The target is a Zn-dependent protease from Bacillaceae. The site considered here is a patch of aromatic loop residues and neighbouring helices, bordered by several lysines and arginines, and the binder is a helical miniprotein of 78 residues. All structures and binding outcomes described here come from computation, not from measurement.

Target sequence: MSVIRTDKWLKQEMYLDPLKLCTKLERYFQDVTEYDIFQHLSRNGMYRHRLKNGDEFIENLSKTNIYKIVKQEHLYLMNKWNGPDIPIFILPSDYTNRKLINEFNGKSGLAFHDKLFLFISDDNSINEIKALFTHEYNHVCRLLHYPKKERKYTLLDTIILEGLAENAVRERFGKSYLASWTAYYSSDNLRKFWEKIISPNKHLIITNRKHNELLYGLRFYPRMLGYAVGYYLVVNYVEENKISMEELLCIPSERIPPQ

Starting binder sequence: MSKEDEKKRRKFYKSITPEELAKFINAYVHGSKSISKEKYDELSKLLVPELIKYLNFYKEFTQEEINSIPKSQKTEDD

Here is the predicted structure of the unmutated complex.
Amino acid sequence: MSVIRTDKWLKQEMYLDPLKLCTKLERYFQDVTEYDIFQHLSRNGMYRHRLKNGDEFIENLSKTNIYKIVKQEHLYLMNKWNGPDIPIFILPSDYTNRKLINEFNGKSGLAFHDKLFLFISDDNSINEIKALFTHEYNHVCRLLHYPKKERKYTLLDTIILEGLAENAVRERFGKSYLASWTAYYSSDNLRKFWEKIISPNKHLIITNRKHNELLYGLRFYPRMLGYAVGYYLVVNYVEENKISMEELLCIPSERIPPQ
Amino acid sequence: MSKEDEKKRRKFYKSITPEELAKFINAYVHGSKSISKEKYDELSKLLVPELIKYLNFYKEFTQEEINSIPKSQKTEDD
Repeated sequence: MSVIRTDKWLKQEMYLDPLKLCTKLERYFQDVTEYDIFQHLSRNGMYRHRLKNGDEFIENLSKTNIYKIVKQEHLYLMNKWNGPDIPIFILPSDYTNRKLINEFNGKSGLAFHDKLFLFISDDNSINEIKALFTHEYNHVCRLLHYPKKERKYTLLDTIILEGLAENAVRERFGKSYLASWTAYYSSDNLRKFWEKIISPNKHLIITNRKHNELLYGLRFYPRMLGYAVGYYLVVNYVEENKISMEELLCIPSERIPPQ
Repeated sequence: MSKEDEKKRRKFYKSITPEELAKFINAYVHGSKSISKEKYDELSKLLVPELIKYLNFYKEFTQEEINSIPKSQKTEDD
């Protein structure tokens, strides 16, 4: 019972309202209200407003057989990566979020150690959804196999987490399904970014404001700086060591950059 | 950072486009003349220590690299 039949929820008129839908999610969280869940999920790409064409969206999901496809992907990666059996939710993405539409093709995901959300649009292909699931489930598996408390995550831990997940997409589906930020920079630029910016700041903890500034490339830093560097570091490590994703998920973040 | 420094930072971000930012950086770190002296002087008055650290990151890059590197105008508040 890994992929939750959220299409059955969305067929009911009251659940076209995302706040009402979040009442169905309360049992999967501890000590949070449906409003808290709604705020968190909507910040991460879930639809914010009552769906006008809910029946059309649900019909398109049914035509693609997406629940079966995601279940098959989960079973495959669960075996391949020795990962957990967790509930997986497929929900509409926020069609009002221009960044999500323009930069992420209307899709996003949110991974917890014990549950996983995919936020998709009608325009997402099956392979895009498989790639999104691959990325997000890799996060779940990394959290399982490299158990470090979130409050102790450093900038290095975060960029490696993101680099591992996107390398998994590269290995399964090739370069055409990679996020755009994997192609923003030359290898020489990425080496300079690592040496001059990220490495001197690699110990910043996740609660330090500068951690996210460098991760996302805010304040005129190169766009998606931390993500791009993390992917670069992981790909180089994999190429140099001929190591599988299964093995890589256990390796401490500190061993992946050049020594 | 003081409230005055934060106001200067916000004004800096509002005063410049990404294309103009590349020109300003090249002027600051390489002495390029691709930006007008008037615009350069205007932006320079808004520099605070945090912005100066940020510009100094680009000293290791060529003008061509600075022009090609995508830059975000977003702050941590966005």

In the starting model, binder residues F12, Y13, L21 and Y54 gather around target F220, while binder F57, F61 and I69 cover the area around target F193. Each candidate is made from, and compared with, the reference, meaning the best design so far. The starting binder is the initial reference.

With E76L, computed binding is essentially unchanged. In the binder's C-terminal loop, E76 forms salt bridges with target R209 and R219 but lies near the like-charged E213. Leucine instead rests against target R209, N212, E213 and L218. New packing and relief of repulsion may offset the lost salt bridges, and the mutation is not kept.

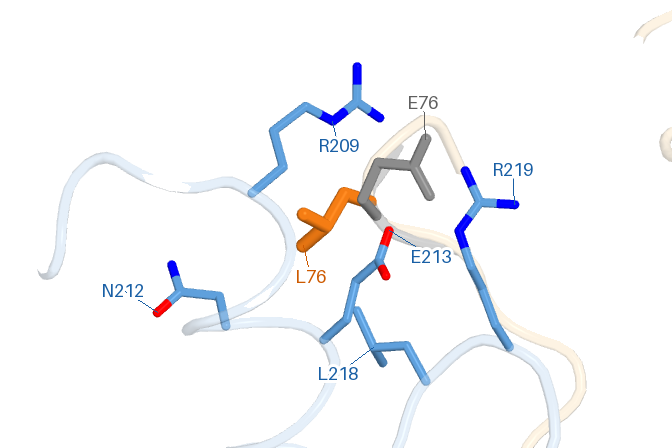
E76L is shown with the old side chain in gray, the new one in orange, and target R209, N212, E213, L218 and R219 in blue. Throughout, dashed lines are the polar contacts of just the one model drawn; some don't hold up in repeat predictions, and the text doesn't count them.

The combination L21A+E65F+I69M makes the modelled interface deteriorate. In the reference, binder L21 touches target F220, E65 pairs with target K192, and I69 lies against target F193 and P222. The candidate cannot be placed reliably on the target, so its contacts are unknown. Disturbing any of these interactions could be responsible, and the reference stands.

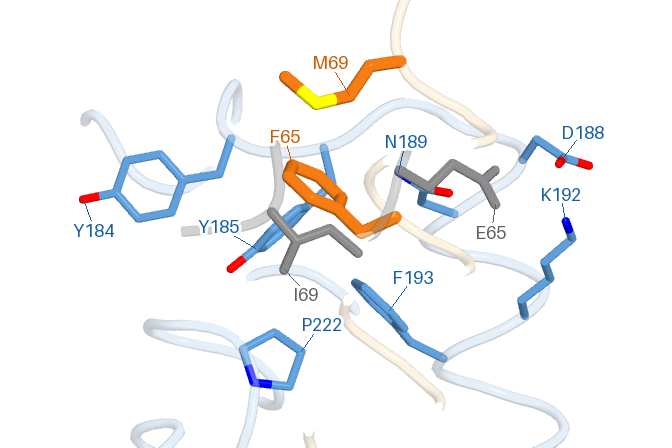
E65F and I69M are shown near target Y185, D188, N189, K192, F193 and P222.

For R10E+S68E+P70Y, computed binding goes up. Binder P70, in helix 5, lies against target Y185 and R223 and shares a backbone hydrogen bond with R223, whereas Y70 hydrogen-bonds to the backbone of target F220. Binder positions 10 and 68 have no consistent contact beforehand, and afterwards E10 only grazes target R219. The binder also shifts: its Q73 gains a hydrogen bond to target Y185 and contact with P222, while its S72 loses a backbone bond to target F220. No mutation can be credited individually, and all three enter the new reference.

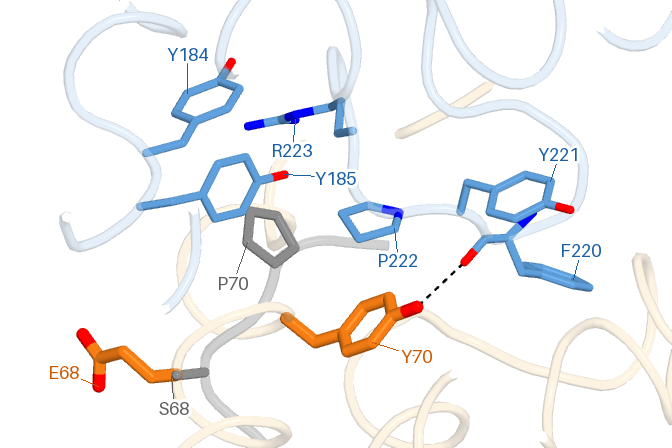
P70Y and S68E are shown with target Y184, Y185 and F220 through R223.

F61N causes computed binding to go down sharply. F61, in the binder loop before helix 5, sits against target K192 and F193, and no dependable binding arrangement is found with asparagine. A small polar amide probably cannot replace a phenyl ring against an aromatic neighbour and the hydrocarbon stretch of a lysine. F61 is retained.

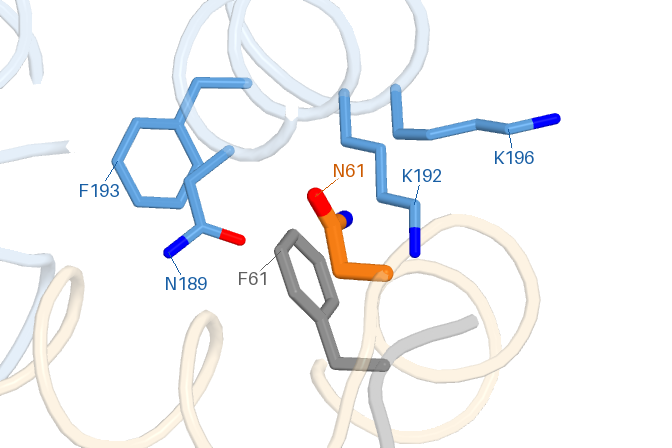
F61N is laid onto the earlier design's pose beside target N189, K192, F193 and K196.

The modelled interface deteriorates with F12Y+F57V+E60R. In the reference, binder F12 has no persistent contact, F57 touches target I197, and E60 lies against target K196. The candidate's placement is uncertain. Arginine beside a lysine could be repulsive, but its effect cannot be separated from those of the other mutations, and none is carried forward.

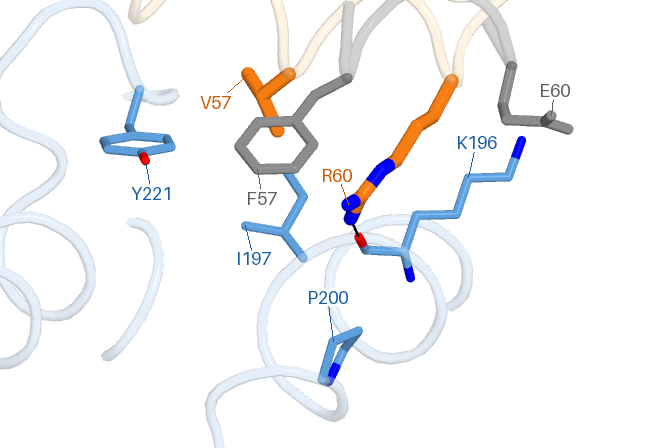
F57V and E60R are shown with target K196, I197, P200 and Y221.

With R9I, the modelled interface improves. R9, in binder helix 1, holds a positive charge close to target R219, whereas isoleucine packs against that arginine. The gain plausibly comes from exchanging repulsion for nonpolar contact, which the long arginine side chain can offer despite its charged tip. This candidate becomes the reference.

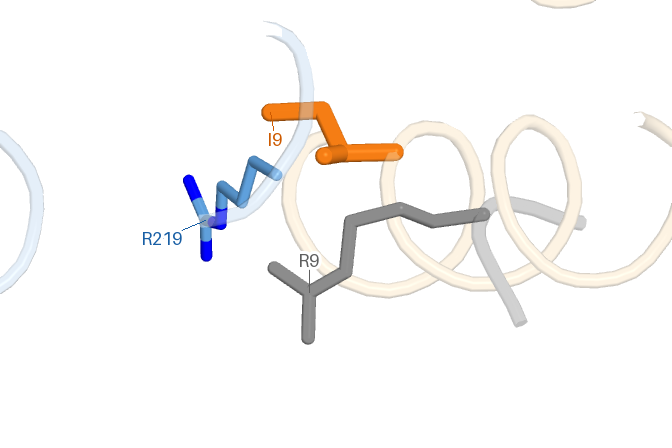
R9I is shown next to target R219.

F57S sends computed binding up by a large margin. The phenylalanine, in binder helix 4, contacts target K196 and I197, and serine keeps only the K196 contact. Elsewhere, salt bridges appear between binder E60 and target K196 and between binder E50 and target R219, although E50 also nears the like-charged target E213. Removing the ring may let the helix settle so that these pairs can form. The earlier valine at this position came with other mutations and so does not test that idea. S57 is adopted into the reference.

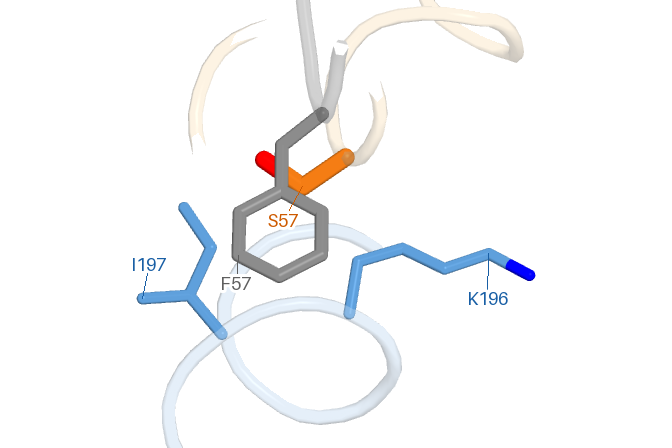
F57S is shown with target K196 and I197.

Computed binding goes down steeply for E50L+Y54F+F61Y. The mutations remove the charge that pairs binder E50 with target R219, delete the hydroxyl through which binder Y54 bonds to the target F220 backbone, and add a hydroxyl to the ring lying against target N189, K192 and F193. No reliable complex emerges. Each change could contribute, and the set is discarded.

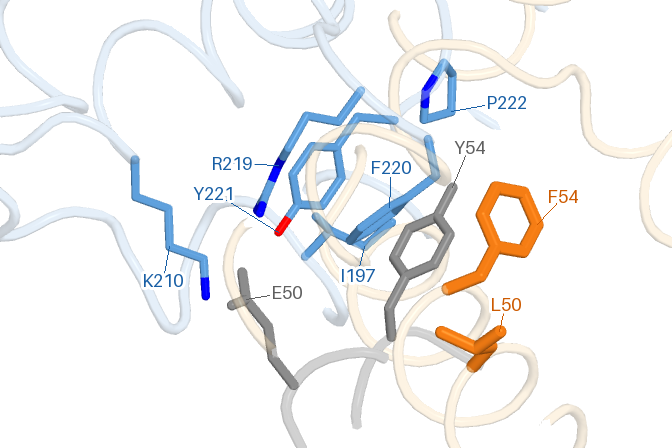
Y54F and E50L are laid onto the earlier design's pose near target I197, K210 and R219 through P222.

With F61R, the modelled interface deteriorates severely. The phenylalanine's contacts with target N189, K192 and F193 give way to a complex too uncertain to interpret. Arginine is long, but it brings positive charge beside target K192. Together with the asparagine result, this suggests that the position needs nonpolar surface and not simply size. The reference is unchanged.

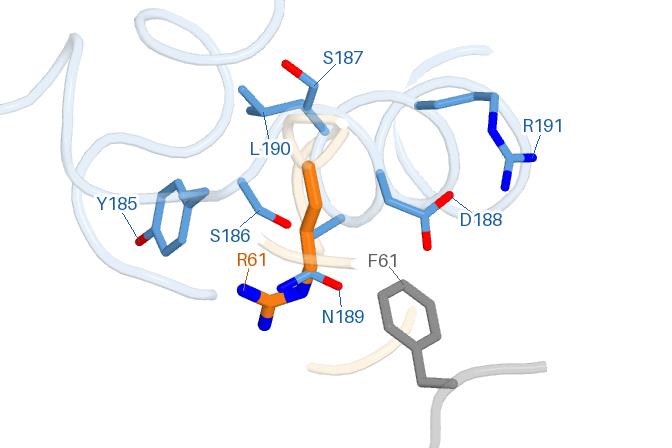
F61R is laid onto the earlier design's pose alongside target Y185 through R191.

Y54Q makes computed binding go down markedly. In binder helix 4, Y54 both hydrogen-bonds to the target F220 backbone and packs against F220 and Y221. Glutamine keeps only the Y221 contact, and the salt bridge from binder E50 to target R219 disappears. New contacts, including those of binder P18 and Y70 with target F220, do not make up the difference. Tyrosine stays, its advantage probably being a rigid ring that packs while positioning a hydrogen-bonding group.

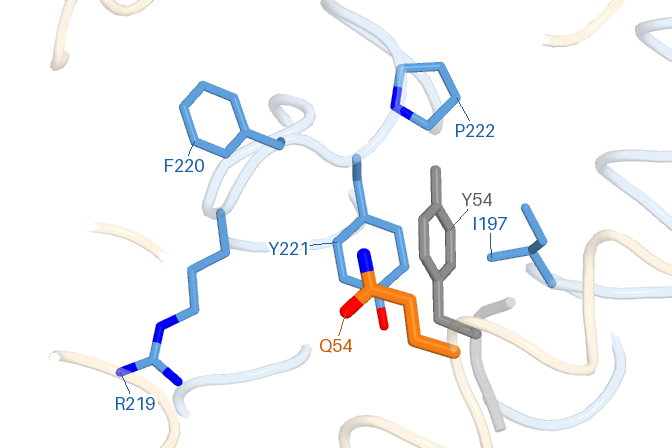
Y54Q is shown with target I197, R219, F220, Y221 and P222.

A large deterioration of the modelled interface follows E50G. The glutamate pairs with target R219 despite lying near target E213, whereas glycine makes no lasting contact. The binder shifts, its I9 leaves target R219, and its Q73 loses hydrogen bonds to target Y185 and R223. Both the missing salt bridge and glycine's tendency to loosen a helix may matter. E50 is kept.

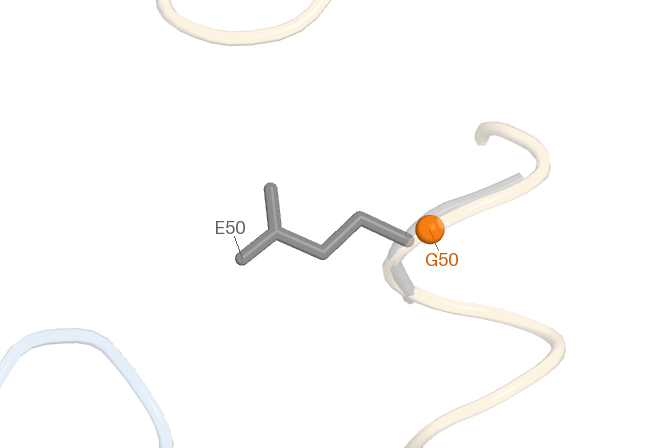
E50G is shown with the old binder laid onto the new pose, with no target residue close enough to be drawn.

For L51A, computed binding goes down substantially. L51, also in binder helix 4, packs against target F220, which alanine scarcely reaches. The salt bridge from binder E60 to target K196 is lost too, while binder E76 gains one with target R223 but approaches the like-charged E103. Leucine's reach appears to help enclose the F220 ring, and it remains in the reference.

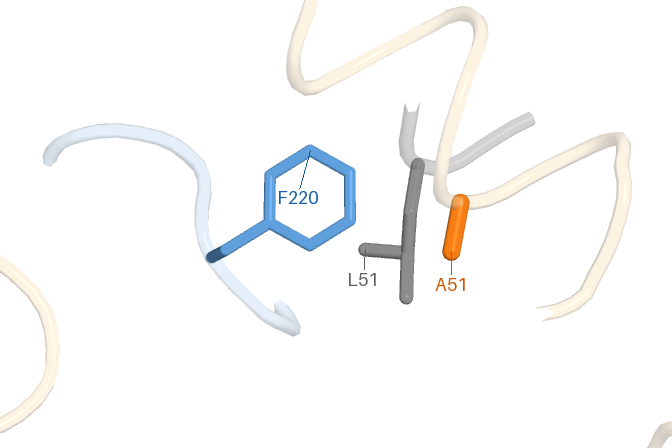
L51A is shown beside target F220.

Y13R+L21F+S72D leaves computed binding about level. Binder Y13 touches target R219 and F220, and arginine keeps only the R219 contact. At binder position 21, phenylalanine meets target F220 as leucine does. Binder S72 makes a backbone hydrogen bond with target R223, which aspartate merely brushes. These positions may be tolerant, or gains and losses may cancel, and the candidate is not adopted.

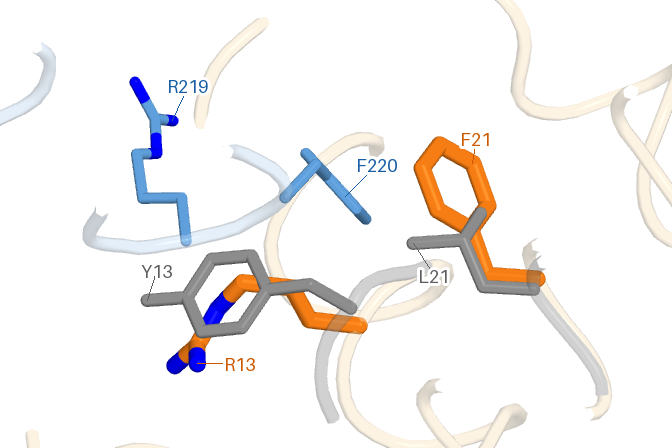
Y13R and L21F are shown with target R219 and F220.

With E50Y+S72W+D78Y, the modelled interface deteriorates greatly. Bulky aromatics replace binder E50, the partner of target R219, binder S72, which bonds to target R223, and the terminal D78, which has no regular contact. The candidate has no well-defined position on the target. Losing the E50 salt bridge would fit the glycine result, although the other mutations may contribute. The reference holds.

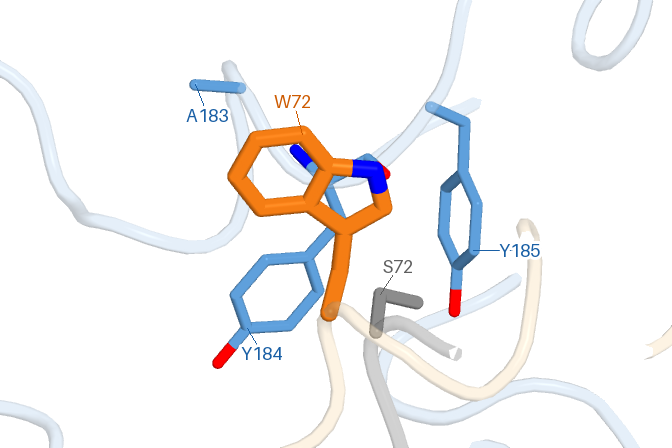
S72W is shown near target A183, Y184 and Y185.

K7E+Y70D+Q73L drives computed binding far down. In the reference, binder Y70 hydrogen-bonds to the target F220 backbone, and binder Q73 bonds to target Y185 and the R223 backbone. Neither replacement keeps a stable contact, and binder position 7 has none before or after. Binder I69 also loses contact with target N189 and P222, suggesting that helix 5 loosens without its polar anchors. These mutations are dropped.

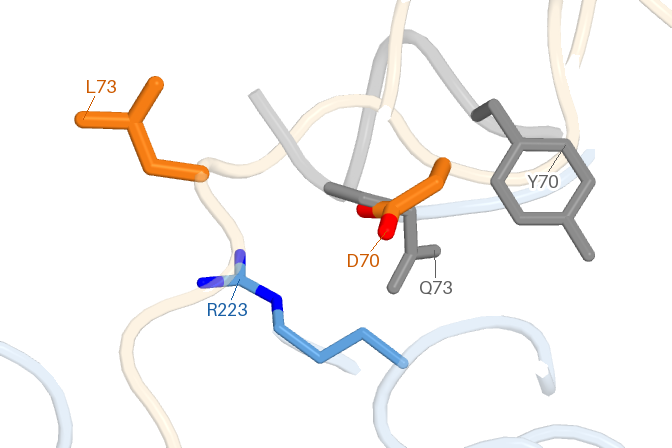
Q73L and Y70D are shown near target R223, with the old binder laid onto the new pose.

Computed binding goes down with Q73M. Methionine preserves the glutamine's packing against target P222 and R223, but not its hydrogen bonds to target Y185 and the R223 backbone. Because the side chains are similar in length, the comparison points to the amide as the useful feature. Q73 is retained.

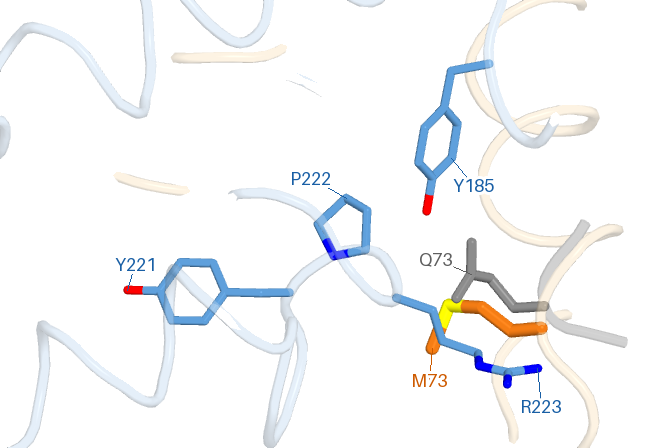
Q73M is shown with target Y185, Y221, P222 and R223.

The best design overall carries R9I+R10E+F57S+S68E+P70Y. Its computed binding is far above that of the starting binder, and its interface is predicted with confidence.

Final binder sequence: MSKEDEKKIEKFYKSITPEELAKFINAYVHGSKSISKEKYDELSKLLVPELIKYLNSYKEFTQEEINEIYKSQKTEDD

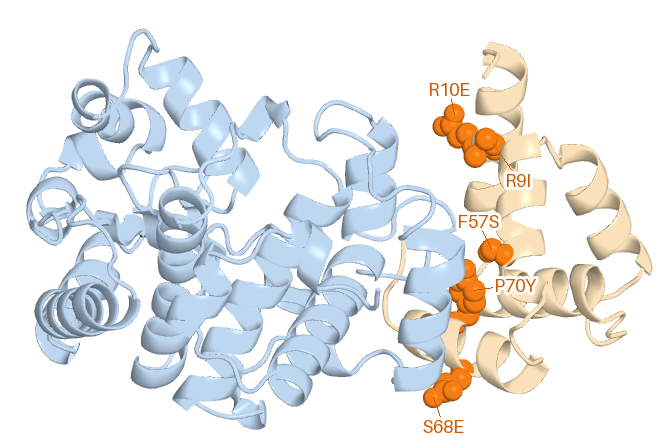
The whole final complex is shown with the target in pale blue, the binder in pale orange, and side chains that differ from the start as orange spheres.

The predictions favor a binder that surrounds target F220 with nonpolar side chains and hydrogen-bonds to the backbone of the same loop. Binder L51 and Y54 are central to this enclosure, supported by I9, Y13 and L21. A second nonpolar patch, around target F193, is covered by binder F61 and I69, with phenylalanine preferred at position 61 over both polar replacements tested alone. In binder helix 5, glutamine at position 73 links target Y185 to the R223 backbone, and Y70 adds a hydrogen bond to the target loop, though its separate contribution is untested.

At the site's positively charged rim, the predictions favor glutamate at binder position 50 and a nonpolar residue at position 9, both facing target R219. They also favor serine over phenylalanine at position 57, where the neighbouring binder E60 can then pair with target K196. The changes to avoid are positive charge at binder positions 9 and 61, loss of the rings at 54 and 61, truncation at 50 or 51, and a nonpolar substitute for the amide at 73.